Interviewer: This site mixes charged and polar side chains with exposed backbone and a few hydrophobic groups, so a binder must make up for the water it displaces. The target is a DUF393 domain-containing protein from Cyanobacteriota, and the binder is an antibody Fv.

Target: MTYLVIYDGNCNLCTNLVRLLEQLDRGRLFEYAPMQAQEVLSRYGITPQGCELGMILLDPAAPERRWQGSSAAEEIARLLPGGELFVKAYRALPGLKPTGDRFYEQIRDRRYEWFGRRADTYQSQYPTSKS

Starting design: VH: QVQLQQSDAELVKPGASVKISCKASGYTYDYYEMHWVKQKPEQGLEWIGYIFVYYGLTKYNEKFKGKATLTADKSSSTAYMQLNSLTSEDSAVYFCKMNTFGYWGQGTTLTVSS VL: DIVMTQSQKFMSTSLGNRVSVTCKASQNINNFLAWFQQKPGQSPKTLIYSANYRYSGVPDRFTGSGSGTDFTLTINNVQSEDLAEYFCQQYYSVPLTFGGGTKLEIK

Here is the predicted structure of the unmutated complex.
């Protein structure tokens, strides 16, 4: 089963996180598309404004199965080797998830200010086969 | 399987308010726009707006600002549309729709009559 | 606002024929176009999204084509259950807007 990660390809932070994930997963579980790829957005019914809430993770075989923002980051982590136990502990510890959600939102809202912007859109080594 | 269940038909007097509900079952993910669409007899469809159910963010068609108010209860996966200051022009069937081109509710008929 | 125009309000055809419903956008909407079917007394159902992808459970005889401003829904081998009104919708920008609809009648 392959999941699609939709990321901000003009964000330095987002690009570096996607590159890290590409190295860890090596195309086994995840395919990637930048939110700048309008064909992908149209296929999954995502308006350009809908991308403002953060990274999107979805299952192309069942596209209603989708997560956004910190929830997408958590689900990605859960799917990686050993991640289910780690995420279970993260969710069980008092205050960690609410704090992590707020932290994600602060980074999301200031990602260009804190980490800079790319002129070119990063293109993944593992693009979606369904674009 | 995802299903959208809307509240029952309403018969109300001019000047009143009504609140129509739309409950999603079989959908638990946080990317969840609930759209609302108006259909008058012999007329086309008008998009009213949407709410991101889990974030509370709303977008309205300018035409319906002040008429419609969208809210949600994420714990029950239920979206609400309140229509205020009802007139005969508000008599229509109102649909909820999940996301841009997803499942549609069965519709709620609103009749505004004295 | 993006205006969606379906120039034909009514179309009449016979069983087994091929019919095409057209939809025109007032500006370029790329492939951000969906088609809906609404049978009498029912809520709409999604037929086509992204201009040319069939929604789950939609028969192969329904096809979508076009991009930019001009779009077509084609129904091959028309069946009696295809008696319905057909709407296009753009989702390129808010407010989302619908075409005026095309009613298909079967002789």
């Amino acid at each position: 089963m392959t999941y699609l990660v939709i990321y901000d390809g003009n964000c330095n932070l987002c690009t570096n996180l996607v590159r890290l994930l590409e190295q860890l997963d090596r195309g086994r579980l995840f395919e990637y598309a930048p939110m700048q790829a309008q064909e992908v957005l149209s296929r999954y019914g995502i308006t350009p404004q809908g991308c403002e809430l953060g990274m999107i993770l979805l299952d192309p075989a069942a596209p209603e199965r989708r997560w956004q923002g910190s929830s997408a980051a958590e689900e990605i982590a859960r799917l990686l080797p050993g991640g289910e136990l780690f995420v279970k502990a993260y969710r069980a510890l008092p205050g960690l998830k609410p704090t992590g959600d707020r932290f994600y939102e602060q980074i999301r809202d200031r990602r260009y200010e804190w980490f800079g912007r790319r002129a070119d859109t990063y293109q993944s080594q593992y693009p979606t086969s369904k674009s | 399987q995802v299903q959208l269940q809307q509240s029952d038909a309403e018969l109300v007097k001019p000047g009143a308010s009504v609140k129509i509900s739309c409950k999603a079952s079989g959908y638990t993910y946080d990317y969840y726009e609930m759209h609302w669409v108006k259909q008058k007899p012999e007329q086309g469809l008008e998009w009213i707006g949407y709410i991101f159910v889990y974030y509370g963010l709303t977008k309205y068609n300018e035409k319906f600002k002040g008429k419609a108010t969208l809210t949600a209860d994420k714990s029950s996966s239920t979206a609400y549309m309140q229509l205020n200051s009802l007139t005969s022009e508000d008599s229509a069937v109102y649909f909820c729709k999940m996301n841009t081109f997803g499942y549609w509710g069965q519709g709620t008929t609103l009749t505004v009559s004295s | 606002d993006i205006v969606m125009t379906q120039s034909q309000k009514f179309m009449s055809t016979s069983l087994g024929n091929r019919v095409s419903v057209t939809c025109k956008a007032s500006q370029n909407i790329n492939n951000f176009l969906a088609w809906f079917q609404q049978k009498p007394g029912q809520s709409p159902k999604t037929l086509i999204y992204s201009a040319n992808y069939r929604y789950s459970g939609v028969p192969d005889r329904f096809t979508g084509s076009g991009s930019g401003t001009d779009f077509t829904l084609t129904i091959n081998n028309v069946q009696s259950e295809d008696l319905a009104e057909y709407f296009c919708q753009q989702y390129y920008s808010v407010p989302l807007t619908f075409g005026g609809g095309t009613k298909l009648e079967i002789k």

Designer: All structures and binding outcomes here are computed predictions, not experimental measurements. H: and L: mark the binder's heavy and light chains, and target residues have no prefix. Numbering runs sequentially along each chain.

Interviewer: H:F52 rests on L53, and H:T100 hydrogen-bonds to the G45 backbone. What do H:F52Y and H:T100Y together do to binding?

Designer: They weaken predicted binding, so the starting design remains the incumbent, our best so far. H:Y52 keeps L53 and adds Q68, while H:Y100 bonds to T47 instead of G45. Losing the backbone bond may be the cost, though neither substitution is isolated.

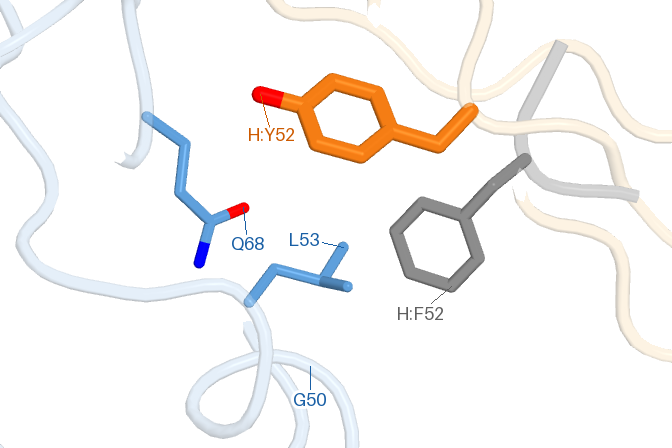
H:F52Y near G50, L53 and Q68, with the old side chain gray, the new one orange and target residues blue. These views use one predicted model apiece and draw its polar contacts as dashes; the text counts only contacts that most of the models share.

Interviewer: H:Y32 has no steady contact, and L:Y53 lies against R43. Is my colleague right that H:Y32H with L:Y53R binds more poorly than the incumbent?

Designer: No, it is predicted to bind more strongly, and both substitutions carry forward. H:H32 still has no steady contact. L:R53 keeps R43, forms a salt bridge with E39 and hydrogen-bonds to the S131 backbone. These gains plausibly outweigh having two positive charges close together.

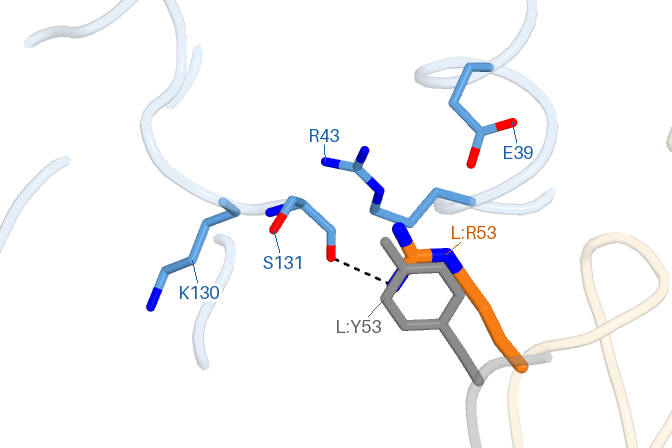
L:Y53R with E39, R43, K130 and S131.

Interviewer: H:T100 bonds to G45, and L:F32 in CDR-L1 covers Q38, L41, S42 and P48. H:T100V with L:F32L would impair recognition. True?

Designer: True, predicted recognition is severely impaired, and the incumbent stays. Valine still touches G45 but lacks a hydroxyl to bond with it, and leucine retains only S42. Either loss could matter.

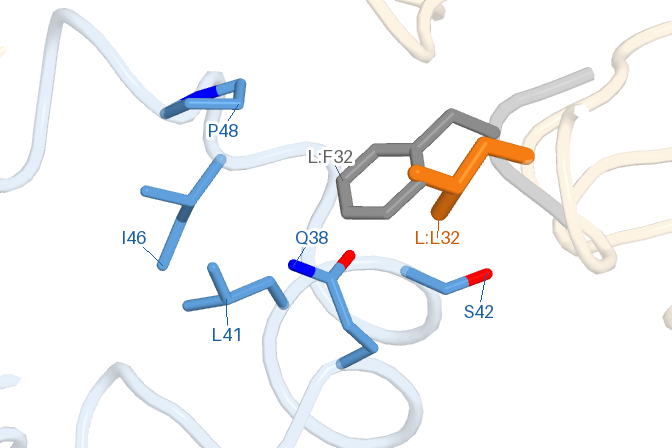
L:F32L with Q38, L41, S42 and P48.

Interviewer: Explain what H:H32F and L:F32N do, replacing the noncontacting histidine and that same phenylalanine.

Designer: They impair modelled binding and are dropped. H:F32 makes no steady contact, L:N32 hydrogen-bonds to S42, and the binder shifts on the target. A small amide probably cannot replace the ring's broad packing.

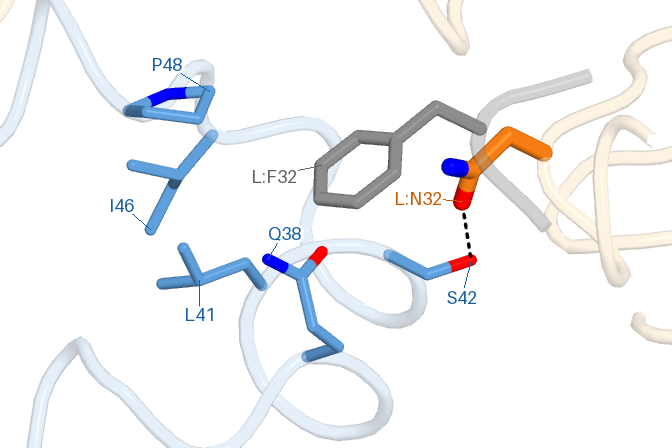
L:F32N with Q38, L41, S42 and P48.

Interviewer: H:Y27 now lacks a steady contact, while L:Y91 bonds to the S42 backbone and lies against S42 and G45. True or false: H:Y27L with L:Y91L would boost affinity.

Designer: False; predicted affinity goes down, and the incumbent stays. H:L27 remains unengaged, and L:L91 only grazes T47. The loss of both ring and hydroxyl beside S42 is a likely cause.

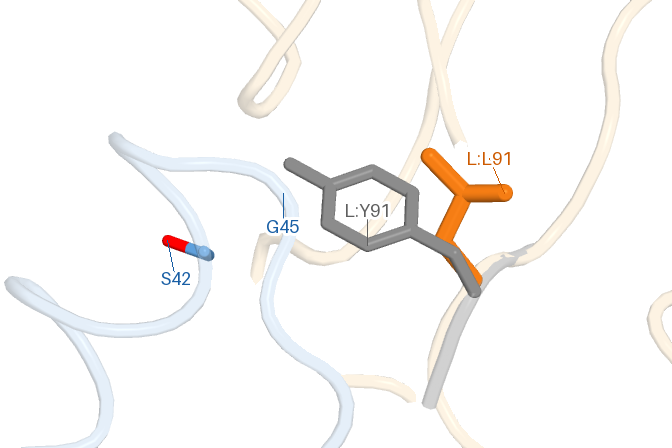
L:Y91L with S42 and G45.

Interviewer: H:D30 currently has no steady partner, and L:F32 spans its patch around L41. What do H:D30Y and L:F32L do to binding?

Designer: They greatly weaken predicted binding, and neither is kept. The binder cannot be placed reliably, so there are no contacts to explain the result.

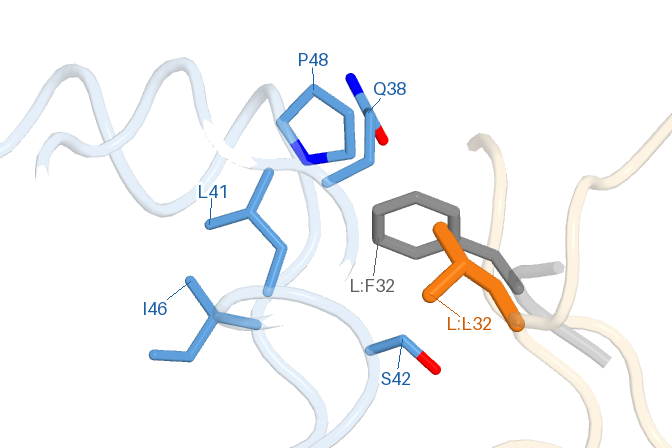
L:F32L beside Q38, L41, S42 and P48.

Interviewer: H:Y55 hydrogen-bonds to S71 and the Q68 backbone, while H:G102 in CDR-H3 has no steady contact. My colleague expects poorer binding from H:Y55R with H:G102F. Do you agree?

Designer: No, predicted binding is stronger, and this variant becomes the incumbent. H:R55 lies against D101 and forms a salt bridge with E105, while H:F102 meets Y44, P63 and E64. Arginine suits that acidic helix, and the ring probably covers surface that glycine leaves open. Either could drive the gain.

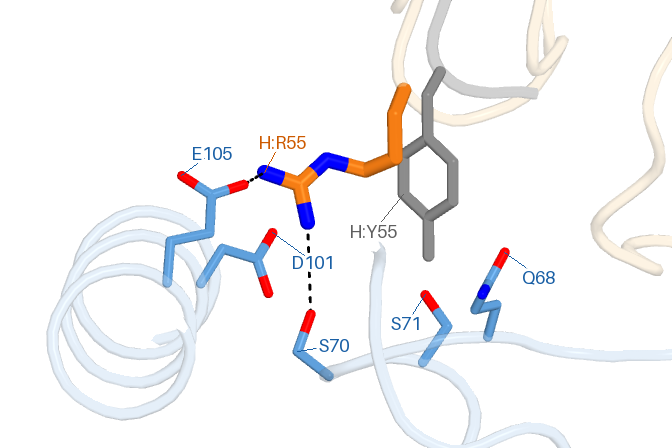
H:Y55R with Q68, S71, D101 and E105.

Interviewer: H:Y31 touches W67 and S71 and shares a backbone hydrogen bond with R66. L:F32 covers its usual patch. H:Y31H with L:F32L would impair recognition. True?

Designer: True, computed recognition falls sharply, and the incumbent stands. No trustworthy arrangement of the complex emerges, so the structural cause is unresolved.

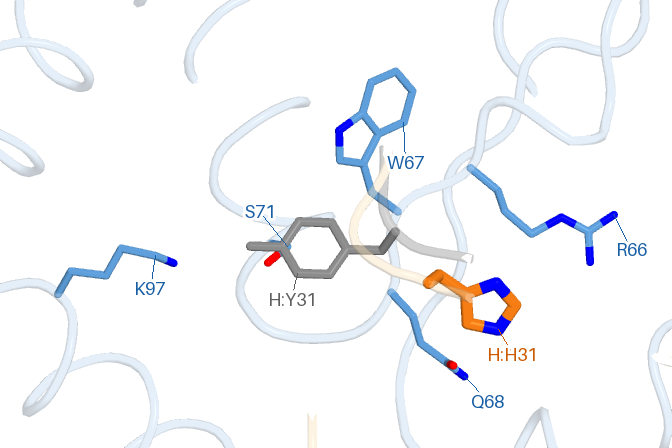
H:Y31H with R66, W67 and S71.

Interviewer: H:L57 rests on L53, and L:L96 brushes T47. Explain what H:L57I and L:L96I do.

Designer: They leave predicted binding essentially unchanged and are not adopted. H:I57 loses L53, while L:I96 still brushes T47. That L53 contact may be dispensable, or offset by a new salt bridge from H:R55 to D101.

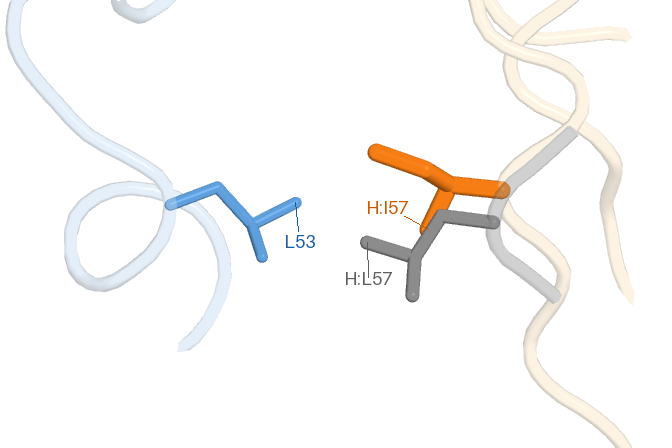
H:L57I with L53.

Interviewer: Framework residue L:Y49 lies against R43, and L:Y92 against P48. True or false: L:Y49Q with L:Y92V would boost affinity.

Designer: False; expected affinity stays about level, so the incumbent remains. L:Q49 hydrogen-bonds to the R43 backbone, and L:V92 only skims T47 and P48. The new bond may compensate for lost packing, or these rings may contribute little.

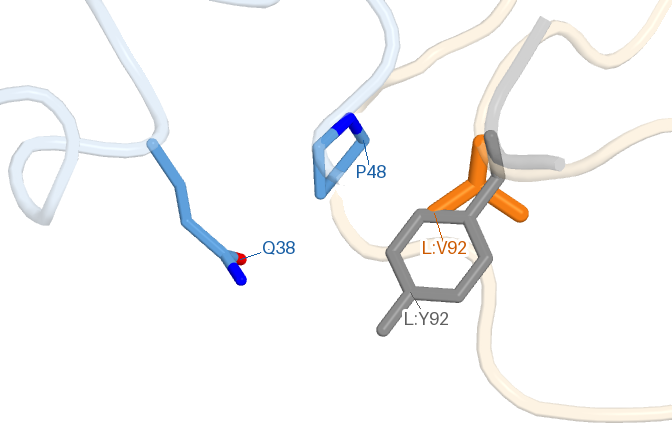
L:Y92V with Q38 and P48.

Interviewer: H:Y29 has no steady contact at this point, and H:R55 engages D101 and E105. What do H:Y29Q and H:R55L do?

Designer: Nothing notable; predicted binding holds steady, and neither is kept. H:Q29 reaches W67, while H:L55 has no steady partner. This hints that the earlier gain owes more to H:F102 than to the salt bridge, although the glutamine could mask a loss.

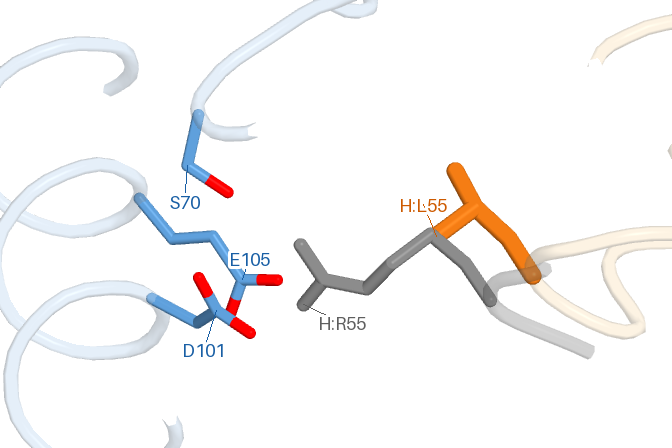
H:R55L with S70, D101 and E105.

Interviewer: H:D30 now forms a salt bridge with R65, and H:F101 sits over Y44 and G45. Does H:D30Q with H:F101H bind more poorly, as my colleague thinks?

Designer: Yes, far more poorly in the prediction, so the incumbent stays. H:Q30 loses R65, and H:H101 only grazes the stretch from S42 to G45. Removing the charge pair and introducing a smaller, more polar ring may both hurt.

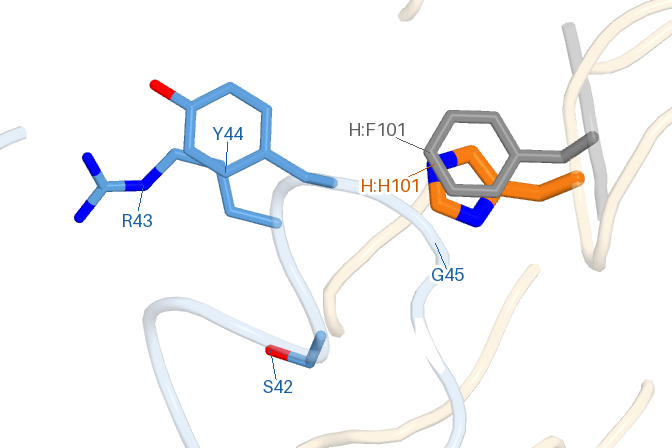
H:F101H with S42, R43, Y44 and G45.

Interviewer: H:T100 still bonds to the G45 backbone, and L:F32 still covers Q38, L41, S42 and P48. H:T100I with L:F32N would impair recognition. True?

Designer: True, modelled recognition suffers greatly, and both are dropped. H:I100 touches G45 and T47 without the hydrogen bond, and L:N32 offers only a bond to S42. The pair seems to remove useful polarity at one position and useful hydrophobic surface at the other.

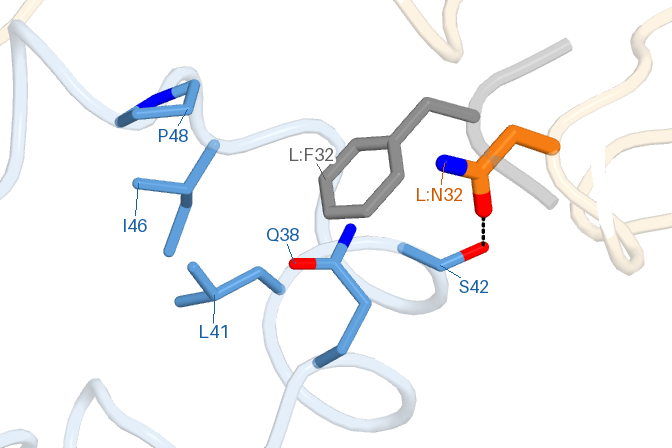
L:F32N beside Q38, L41, S42 and P48.

Interviewer: H:Y31 engages R66, W67 and S71, and L:N31 hydrogen-bonds to S42. Explain the effect of H:Y31W with L:N31Q.

Designer: Predicted binding is about the same, and the incumbent holds. H:W31 just brushes E64 and R66, while L:Q31 touches S42 without the bond. New packing elsewhere, H:F52 against Q68 and H:Y54 against S71, may make up the difference.

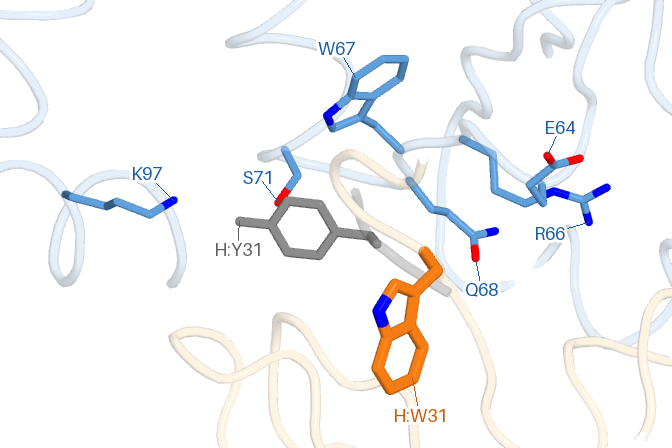
H:Y31W with E64, R66, W67 and S71.

Interviewer: L:S50 touches and hydrogen-bonds to S42, part of the patch under L:F32. True or false: L:F32I with L:S50D would boost affinity.

Designer: False; computed affinity drops steeply, and neither carries forward. L:I32 keeps Q38 and S42 but loses L41 and P48, L:D50 retains only the hydrogen bond, and the binder shifts. A branched side chain probably fits less well than a flat ring, though the added charge may also cost something.

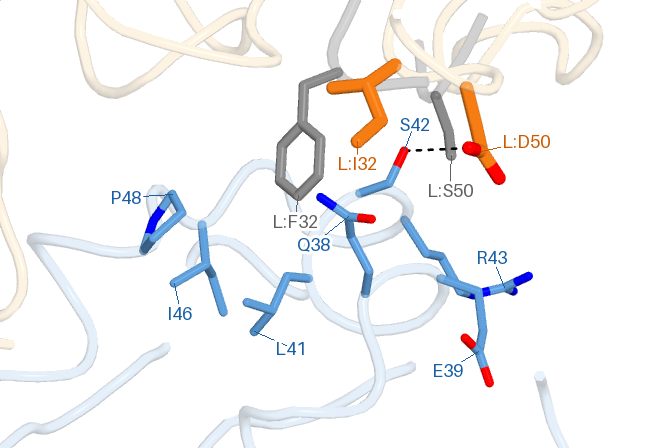
L:F32I and L:S50D with Q38, E39, L41, S42, R43 and P48.

Interviewer: H:F102 lies against Y44, P63 and E64, and L:F32 against its patch around L41. What do H:F102T and L:F32N do to binding?

Designer: They weaken predicted binding greatly, leaving the incumbent in place. H:T102 has no steady contact, and L:N32 touches only S42. Both smaller side chains give up packing, which probably explains the fall, but their shares cannot be separated.

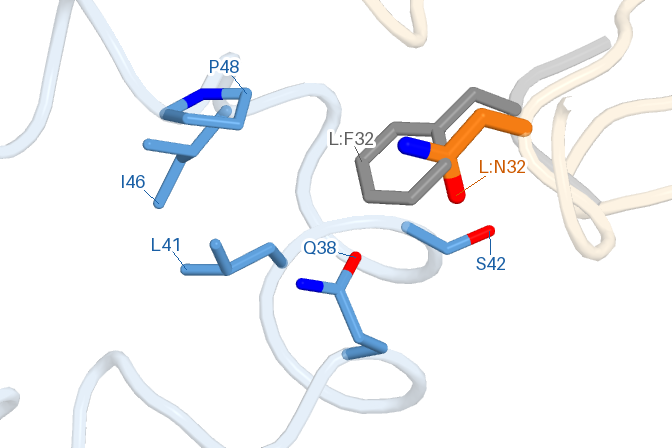
L:F32N near Q38, L41, S42 and P48.

Interviewer: Which design comes out best overall?

Designer: The one carrying H:Y32H, H:Y55R, H:G102F and L:Y53R. It is predicted to bind far better than the start, with moderate confidence in the modelled interface.

Final design: VH: QVQLQQSDAELVKPGASVKISCKASGYTYDYHEMHWVKQKPEQGLEWIGYIFVYRGLTKYNEKFKGKATLTADKSSSTAYMQLNSLTSEDSAVYFCKMNTFFYWGQGTTLTVSS VL: DIVMTQSQKFMSTSLGNRVSVTCKASQNINNFLAWFQQKPGQSPKTLIYSANRRYSGVPDRFTGSGSGTDFTLTINNVQSEDLAEYFCQQYYSVPLTFGGGTKLEIK

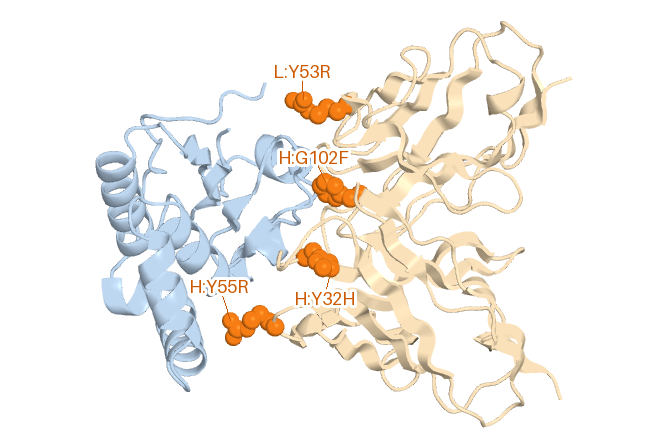
The whole final complex, with the target pale blue, the binder pale orange and side chains that differ from the start as orange spheres.

Interviewer: What does this target want from a binder?

Designer: The predictions favor aromatic packing around the stretch from Q38 to P48: L:F32 over Q38, L41, S42 and P48, L:Y91 against S42 and G45, and H:F101 and H:F102 against Y44. They also favor hydrogen bonds to exposed backbone there, from tyrosine L:Y91 to S42 and from the small, polar H:T100 to G45. Complementary charges appear useful around this core, with L:R53 facing E39 and H:D30 facing R65. H:R55 looks more replaceable, as do H:L57, L:Y49 and L:Y92.

Above all, the predictions argue against replacing L:F32, since every variant with leucine, isoleucine or asparagine there fares worse, whatever accompanies it. They also disfavor variants that trade the other core rings for smaller side chains, or H:T100 for valine, isoleucine or tyrosine. Because the substitutions all come in pairs, each preference remains an inference.